Side-chain swaps in a minibinder for an SCP2 domain

A methionine on a surface helix, flanked by a phenylalanine and a threonine, offers its long, flexible, nonpolar side chain at this binding site. The target is an SCP2 domain-containing protein from Intrasporangiaceae, possibly just one domain of it, and the binder is a 64-residue minibinder with three helices. All structures here are computer models, and every effect on binding is predicted from them rather than measured.

Target sequence: MLDLTTATPEQLKALEPGEFIAVVRTMSDGELGALMRGPNRAPIVENVFERMPQIFRPERAGDARALTHWTITERPDGGEDRYTVAVADGTCRVTEGHEGDASLSLTLTPVAFVKIISKTGNPVMMFMTGKLKASGDLGLAASIAGWFEPPTA

Starting binder: QPATTKEDVVEYFYGEHEEYMKKAAEEFQKYLIDNGITENPAEIEEEEAKKALEKFLAEKKAQQ

Folding the sequences together gives this model.
């Protein structure tokens, strides 16, 4: 399996979503934390958001209309990664930054982000502990993961 | 089966008690800090958090 810590940005971009998930499943929370404190955080975050429209399942979202602000905290420079994911009319669009009026705002630690995307963590426990913070329509927060279904590893 | 567990959780949190859920999470995080389990709830390991949640819920029931 590819070592996400030492992979080049080109190798990360070529990595299939199922392969990413399979590698993440082998990693401890401590290893995931170290990965996301390192230089490969940026290409990992970028790749995830660039691929969201590709793994979006319109039939799972139905008539949902949701503009969700995503914030991934604990960036090494002291900042945050910010994205807007807009689902409407059976489509999903992603932009960098927080744009528009969000019906839901999600704030995640880097480890929680990776585990939610790879479906290896418990979203309820993350919410209970504050690893995942949600403001706005909490029912929507509980549903969003089901709208995106990457290939299994 | 994870689907059954996720469905039960979604119905519980999504349904009627959105504001209750936010308060419960805030109370649990305060419990973790006040009881010295962690200084930062967002850093707690999932297994440790599950054990702490069991104790927290047991204590809440004992207060009723």
């Amino acid at each position: 399996m590819l070592d996400l810590t030492t992979a080049t940005p080109e190798q990360l971009k070529a990595l299939e979503p199922g392969e990413f998930i399979a590698v993440v499943r082998t990693m401890s929370d401590g290893e995931l934390g170290a990965l996301m404190r390192g230089p490969n955080r940026a290409p990992i975050v970028e790749n995830v958001f660039e691929r969201m429209p590709q793994i979006f399942r319109p039939e799972r979202a139905g008539d949902a209309r949701a503009l969700t602000h995503w914030t991934i905290t604990e960036r090494p420079d002291g900042g945050e990664d910010r994205y807007t994911v807009a689902v409407a009319d059976g489509t999903c669009r992603v932009t960098e930054g927080h744009e528009g009026d969000a019906s839901l705002s999600l704030t995640l630690t880097p480890v929680a982000f990776v585990k939610i995307i790879s479906k290896t963590g418990n979203p309820v426990m993350m919410f209970m502990t504050g690893k995942l913070k949600a403001s706005g329509d909490l029912g929507l927060a509980a549903s969003i993961a089901g709208w995106f279904e990457p290939p299994t590893a | 089966q994870p689907a059954t567990t996720k469905e039960d959780v979604v119905e519980y949190f999504y349904g009627e008690h959105e504001e209750y859920m936010k308060k419960a999470a805030e109370e649990f995080q305060k419990y973790l800090i006040d009881n010295g389990i962690t200084e930062n709830p967002a850093e707690i390991e999932e297994e440790e958090a599950k054990k702490a949640l069991e104790k927290f819920l047991a204590e809440k029931k004992a207060q009723q």

Each candidate carries one or two swaps in the binder and is compared with the parent sequence, the best design up to that point.

What does F28V do in the binder's second helix? The candidate is predicted to bind far worse. Phe28 rests against the target's Met128, and with valine the binder has no reliable placement. The short side chain probably cannot cover the methionine as the aromatic ring does.

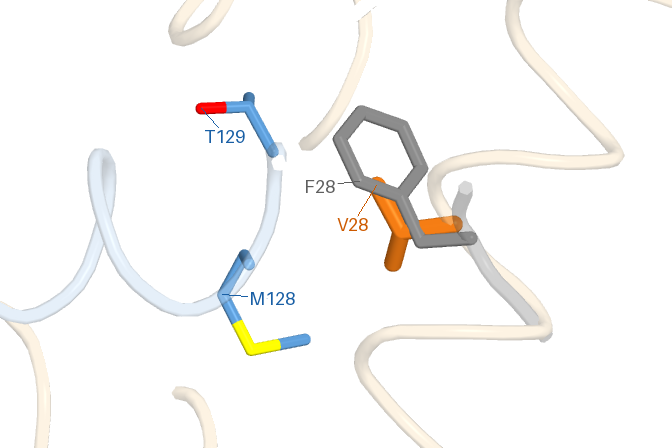
F28V beside target Met128 and Thr129, with the old side chain in gray, the new one in orange and target residues in blue. Throughout, dashed lines are the polar contacts of just the one model drawn; a bond that most other predictions lack is treated as absent in the text.

How does A25V fare, one turn earlier? The modelled interaction gets weaker. Valine touches the target's Phe127 and Met128 just as Ala25 does, so its extra bulk finds no new partner and may crowd a close fit.

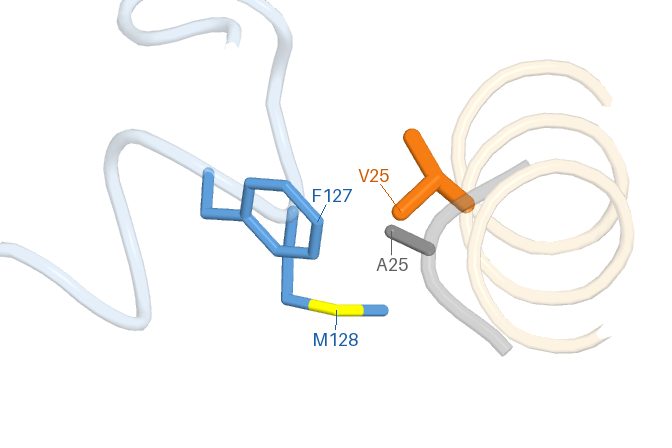
A25V beside target Phe127 and Met128.

What if E18M and A25F come together in that helix? The modelled interface deteriorates sharply, leaving no dependable bound arrangement. In the parent sequence, Glu18 lies against the target's Leu138 and Ala25 against Phe127 and Met128. A ring where valine already does harm is the likely problem, though the swaps are not separated.

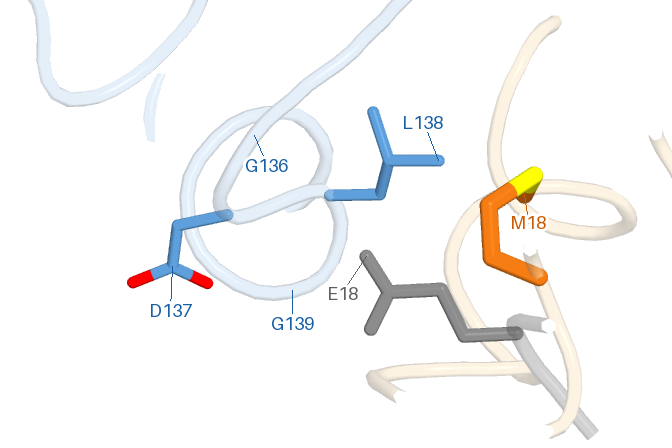
E18M near target Gly136, Asp137, Leu138 and Gly139.

And E18L with Q29N? This pair is predicted to be very harmful, and the binder's position becomes uncertain. Gln29, also in the second helix, touches the target's Met128 and Thr129 and hydrogen-bonds to the Met128 backbone. Asparagine is one carbon shorter and may not reach, but Leu18 could share the blame.

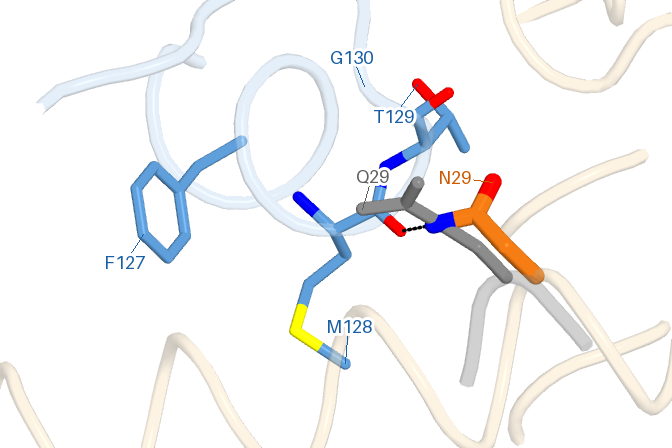
Q29N near target Phe127, Met128, Thr129 and Gly130.

Does F13M in the first helix matter? It is predicted to be harmless but brings no gain, so the parent sequence stays. Neither phenylalanine nor methionine holds a steady contact with the target in this comparison.

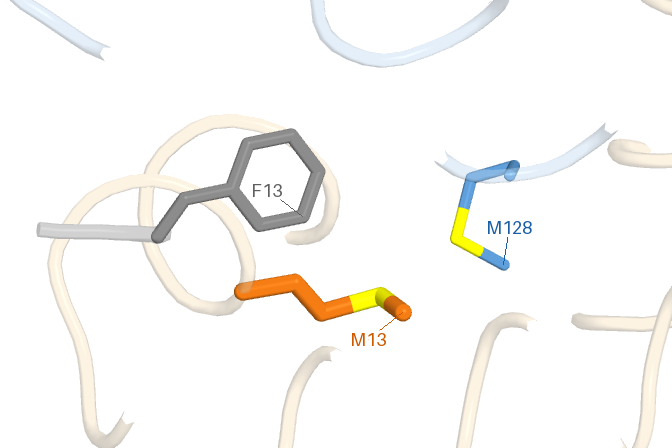
F13M near target Met128, with the old binder laid onto the new pose.

What about E18T on its own? Predicted binding is about the same, and Glu18 is retained. Threonine meets the target's Leu138 as glutamate does, which suggests that this contact needs neither a long side chain nor a negative charge.

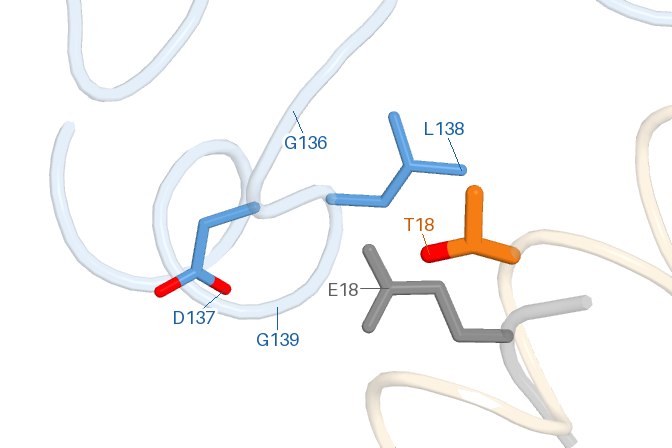
E18T near target Gly136, Asp137, Leu138 and Gly139.

What follows from E46R in the third helix? It is predicted to impair binding severely. Glu46 forms a salt bridge with the target's Lys115, whereas the arginine candidate finds no convincing fit. Replacing an attraction with two facing positive charges is a plausible cause.

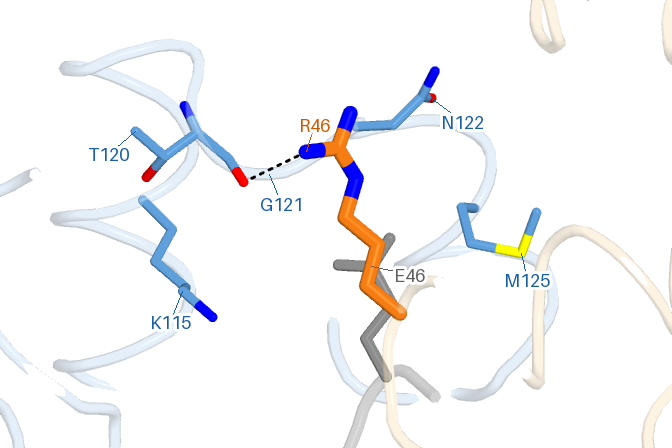
E46R near target Lys115, Asn122 and Met125.

How does the loop before that helix take I44E? The modelled interaction gets much weaker, with no trustworthy placement. Ile44 leans on the target's Thr129, and its backbone hydrogen-bonds to Lys131. Glutamate has the same backbone, so the trouble probably comes from putting a charge in place of a nonpolar contact, even with a lysine nearby.

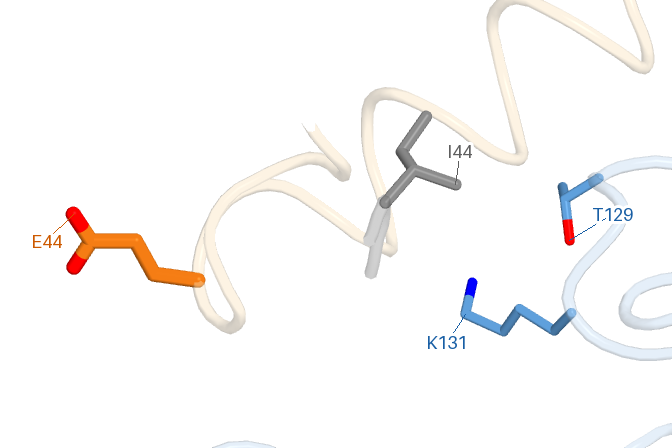
I44E near target Thr129 and Lys131, with the variant laid onto the earlier design's pose.

What do K22L and F28I do together in the second helix? The candidate is predicted to bind far worse and cannot be placed with confidence. Lys22 only grazes the target's Phe127, Ala134, Gly136 and Leu138, while Phe28 sits against Met128. Losing the ring would echo F28V, although an effect of Leu22 cannot be excluded.

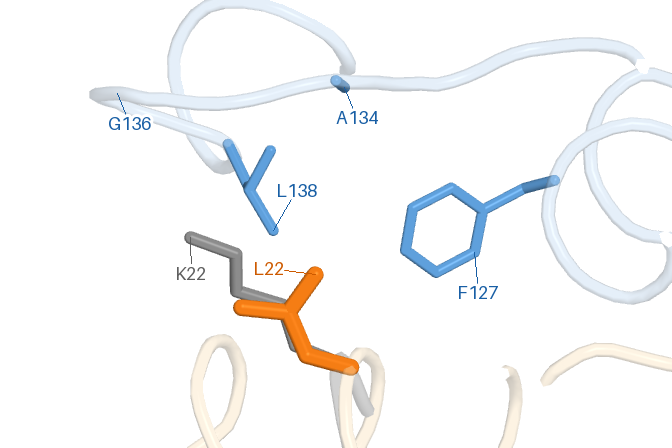
K22L near target Phe127, Ala134, Gly136 and Leu138.

What happens with Q29Y alone? The modelled interface deteriorates greatly, and no clear bound arrangement remains. Tyrosine can donate a hydrogen bond, but its rigid ring probably cannot bring the donor to the target's Met128 backbone as the slender Gln29 does.

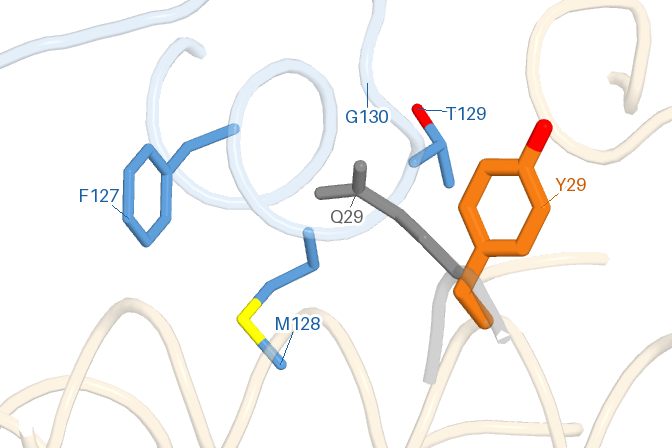
Q29Y near target Phe127, Met128, Thr129 and Gly130.

How does A25L compare with the parent sequence? It is predicted to be very harmful. Alanine fits against the target's Phe127 and Met128, while leucine leaves the binder without a settled position. Given the smaller loss with valine, space here appears tightly limited.

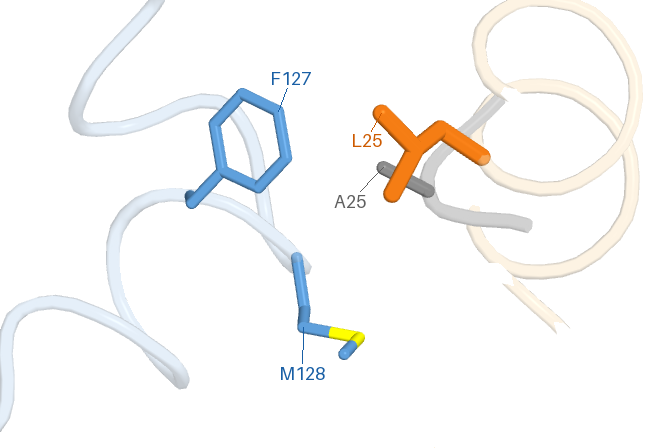
A25L beside target Phe127 and Met128.

What comes of pairing Q29V with A49F? The pair is predicted to impair binding greatly, and the modelled complex becomes unreliable. Valine's side chain cannot form Gln29's hydrogen bond. Ala49, in the third helix, only brushes the target's Met125 and Thr129, but that need not mean there is room for a ring. Either swap could be responsible.

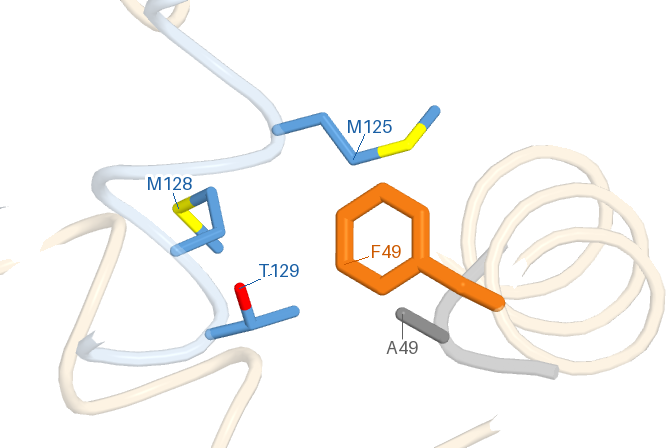
A49F near target Met125, Met128 and Thr129.

Does V9L in the first helix change anything? The modelled interaction holds about level, and the swap is not carried forward. Val9 rests on the target's Val124, whereas leucine only skims it, so this contact seems to tolerate some loosening.

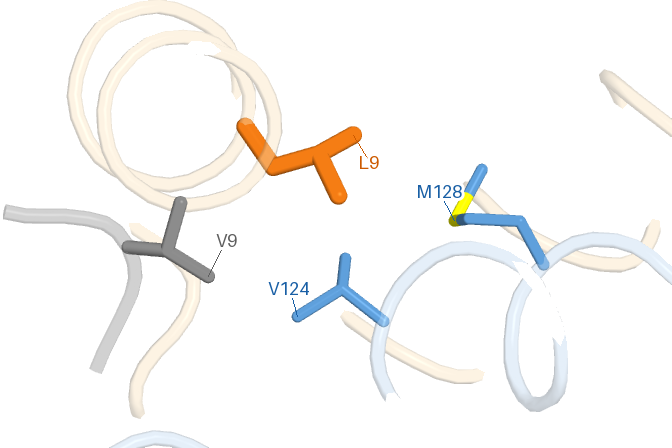
V9L near target Val124 and Met128, with the old binder laid onto the new pose.

What about Q29M with P41Y? The candidate is predicted to bind much worse, with no dependable fit. Methionine roughly matches glutamine in length but lacks the amide that bonds to the target's Met128 backbone. Tyrosine meanwhile replaces a loop proline that touches the target's Thr129 and may shape the loop. The two effects cannot be told apart.

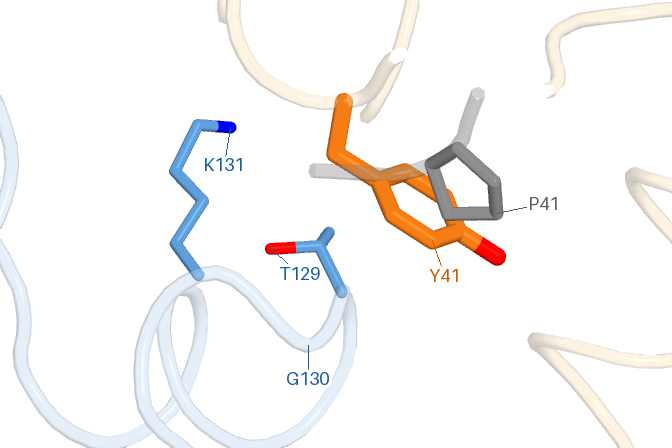
P41Y near target Thr129, Gly130 and Lys131, with the variant laid onto the earlier design's pose.

How does F28E fare? The modelled interaction gets far weaker, and the binder's placement is in doubt. A carboxylate is presumably a poor substitute for a ring against the target's nonpolar Met128. Since valine also does badly, size and shape seem to count as well as polarity.

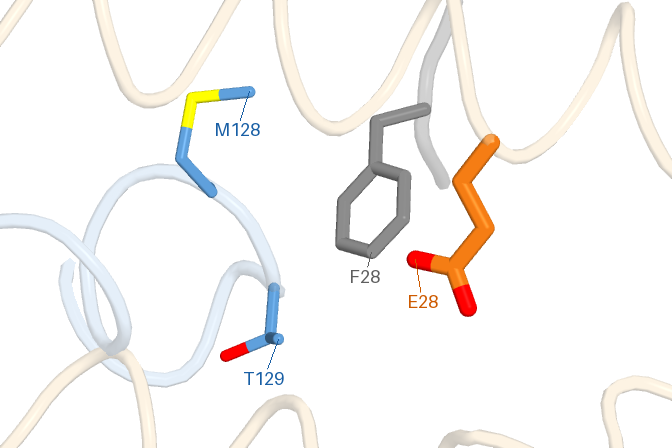
F28E near target Met128 and Thr129, with the variant laid onto the earlier design's pose.

What if Q29Y is joined by A42Y? The combination is predicted to be very harmful and gives no convincing complex. Ala42, in the binder's loop, touches the target's Lys131 and shares a backbone-to-backbone hydrogen bond with Thr129. Replacing the hydrogen-bonding Gln29 with tyrosine is already very costly alone, so this shows only that Tyr42 does not rescue it.

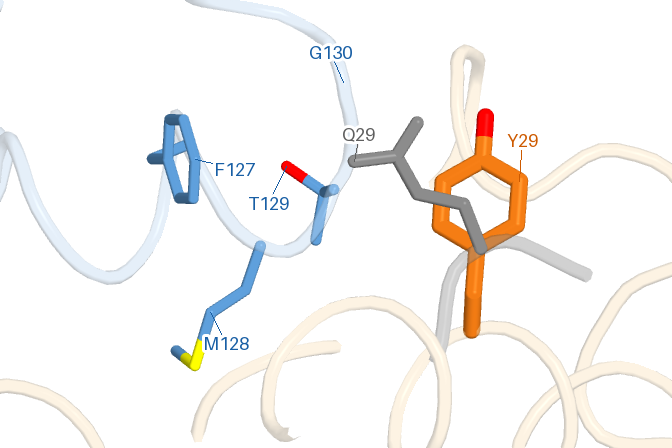
Q29Y in the paired candidate, near target Phe127, Met128, Thr129 and Gly130.

What do Q1G and E16G do, at the N-terminus and in the loop between the first two helices? The modelled interface improves, and this candidate becomes the parent sequence. Neither position steadily touches the target before or after, and binder Pro41 loses its contact with target Thr129. The contacts do not explain the gain, and neither swap can be credited alone.

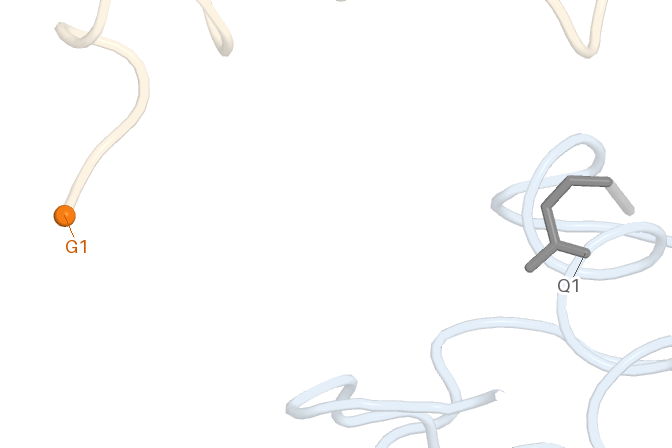
Q1G, with the old binder laid onto the new pose and no target residue close enough to be drawn.

What does A24L do in the second helix of this parent sequence? It is predicted to improve binding and is kept. Ala24 hardly reaches the target's Met128, whereas leucine settles against it, probably enclosing more of the nonpolar side chain alongside binder Ala25 and Phe28. Elsewhere, binder Tyr14 gains contacts with the target's Val124 and Ala142.

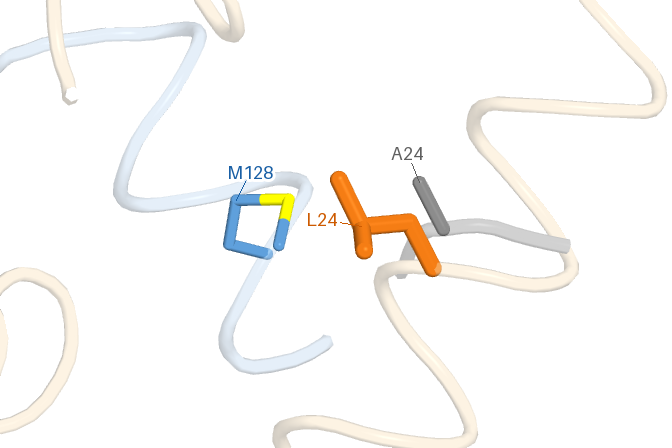
A24L beside target Met128.

The best design of the series carries Q1G, E16G and A24L. It is predicted to bind far better than the start, and its interface is modelled with confidence.

Final binder: GPATTKEDVVEYFYGGHEEYMKKLAEEFQKYLIDNGITENPAEIEEEEAKKALEKFLAEKKAQQ

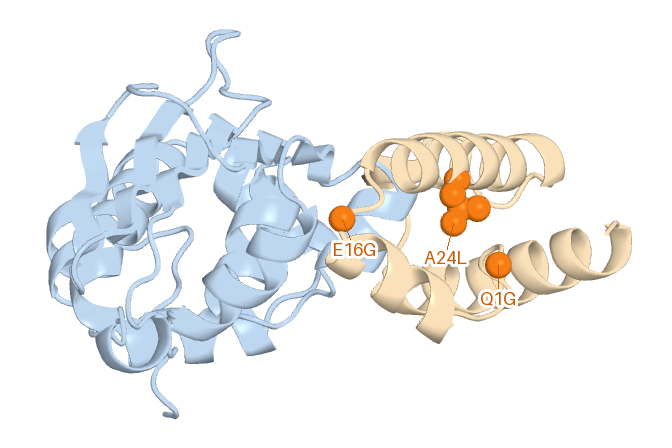
The whole final complex, with the target in pale blue, the binder in pale orange and side chains that differ from the start as orange spheres.

What, then, does this target want from a binder? The predictions favor a nonpolar cradle for its Met128, formed in the final design by binder Val9, Leu24, Ala25 and Phe28. They prefer an aromatic ring at 28, leucine's reach at 24 and a very small side chain at 25. Around this center, binder Phe13 and Met21 meet the target's Phe127, Tyr14 meets Val124, Ala141 and Ala142, and Lys50 and Leu53 cover Met125.

Among polar contacts, the predictions favor glutamine at binder position 29, bonded to the target's Met128 backbone, and a loop whose backbone at Ala42 and Ile44 bonds to target Thr129 and Lys131. They also favor glutamate over arginine at 46, which pairs with target Lys115 at the start and with the Asn122 backbone in the final model. Binder positions 9, 13 and 18 tolerate the single swaps tried. The changes to avoid, on these predictions, are bulk at 25, loss of the ring at 28, replacement of Gln29, a negative charge at 44 and a positive one at 46.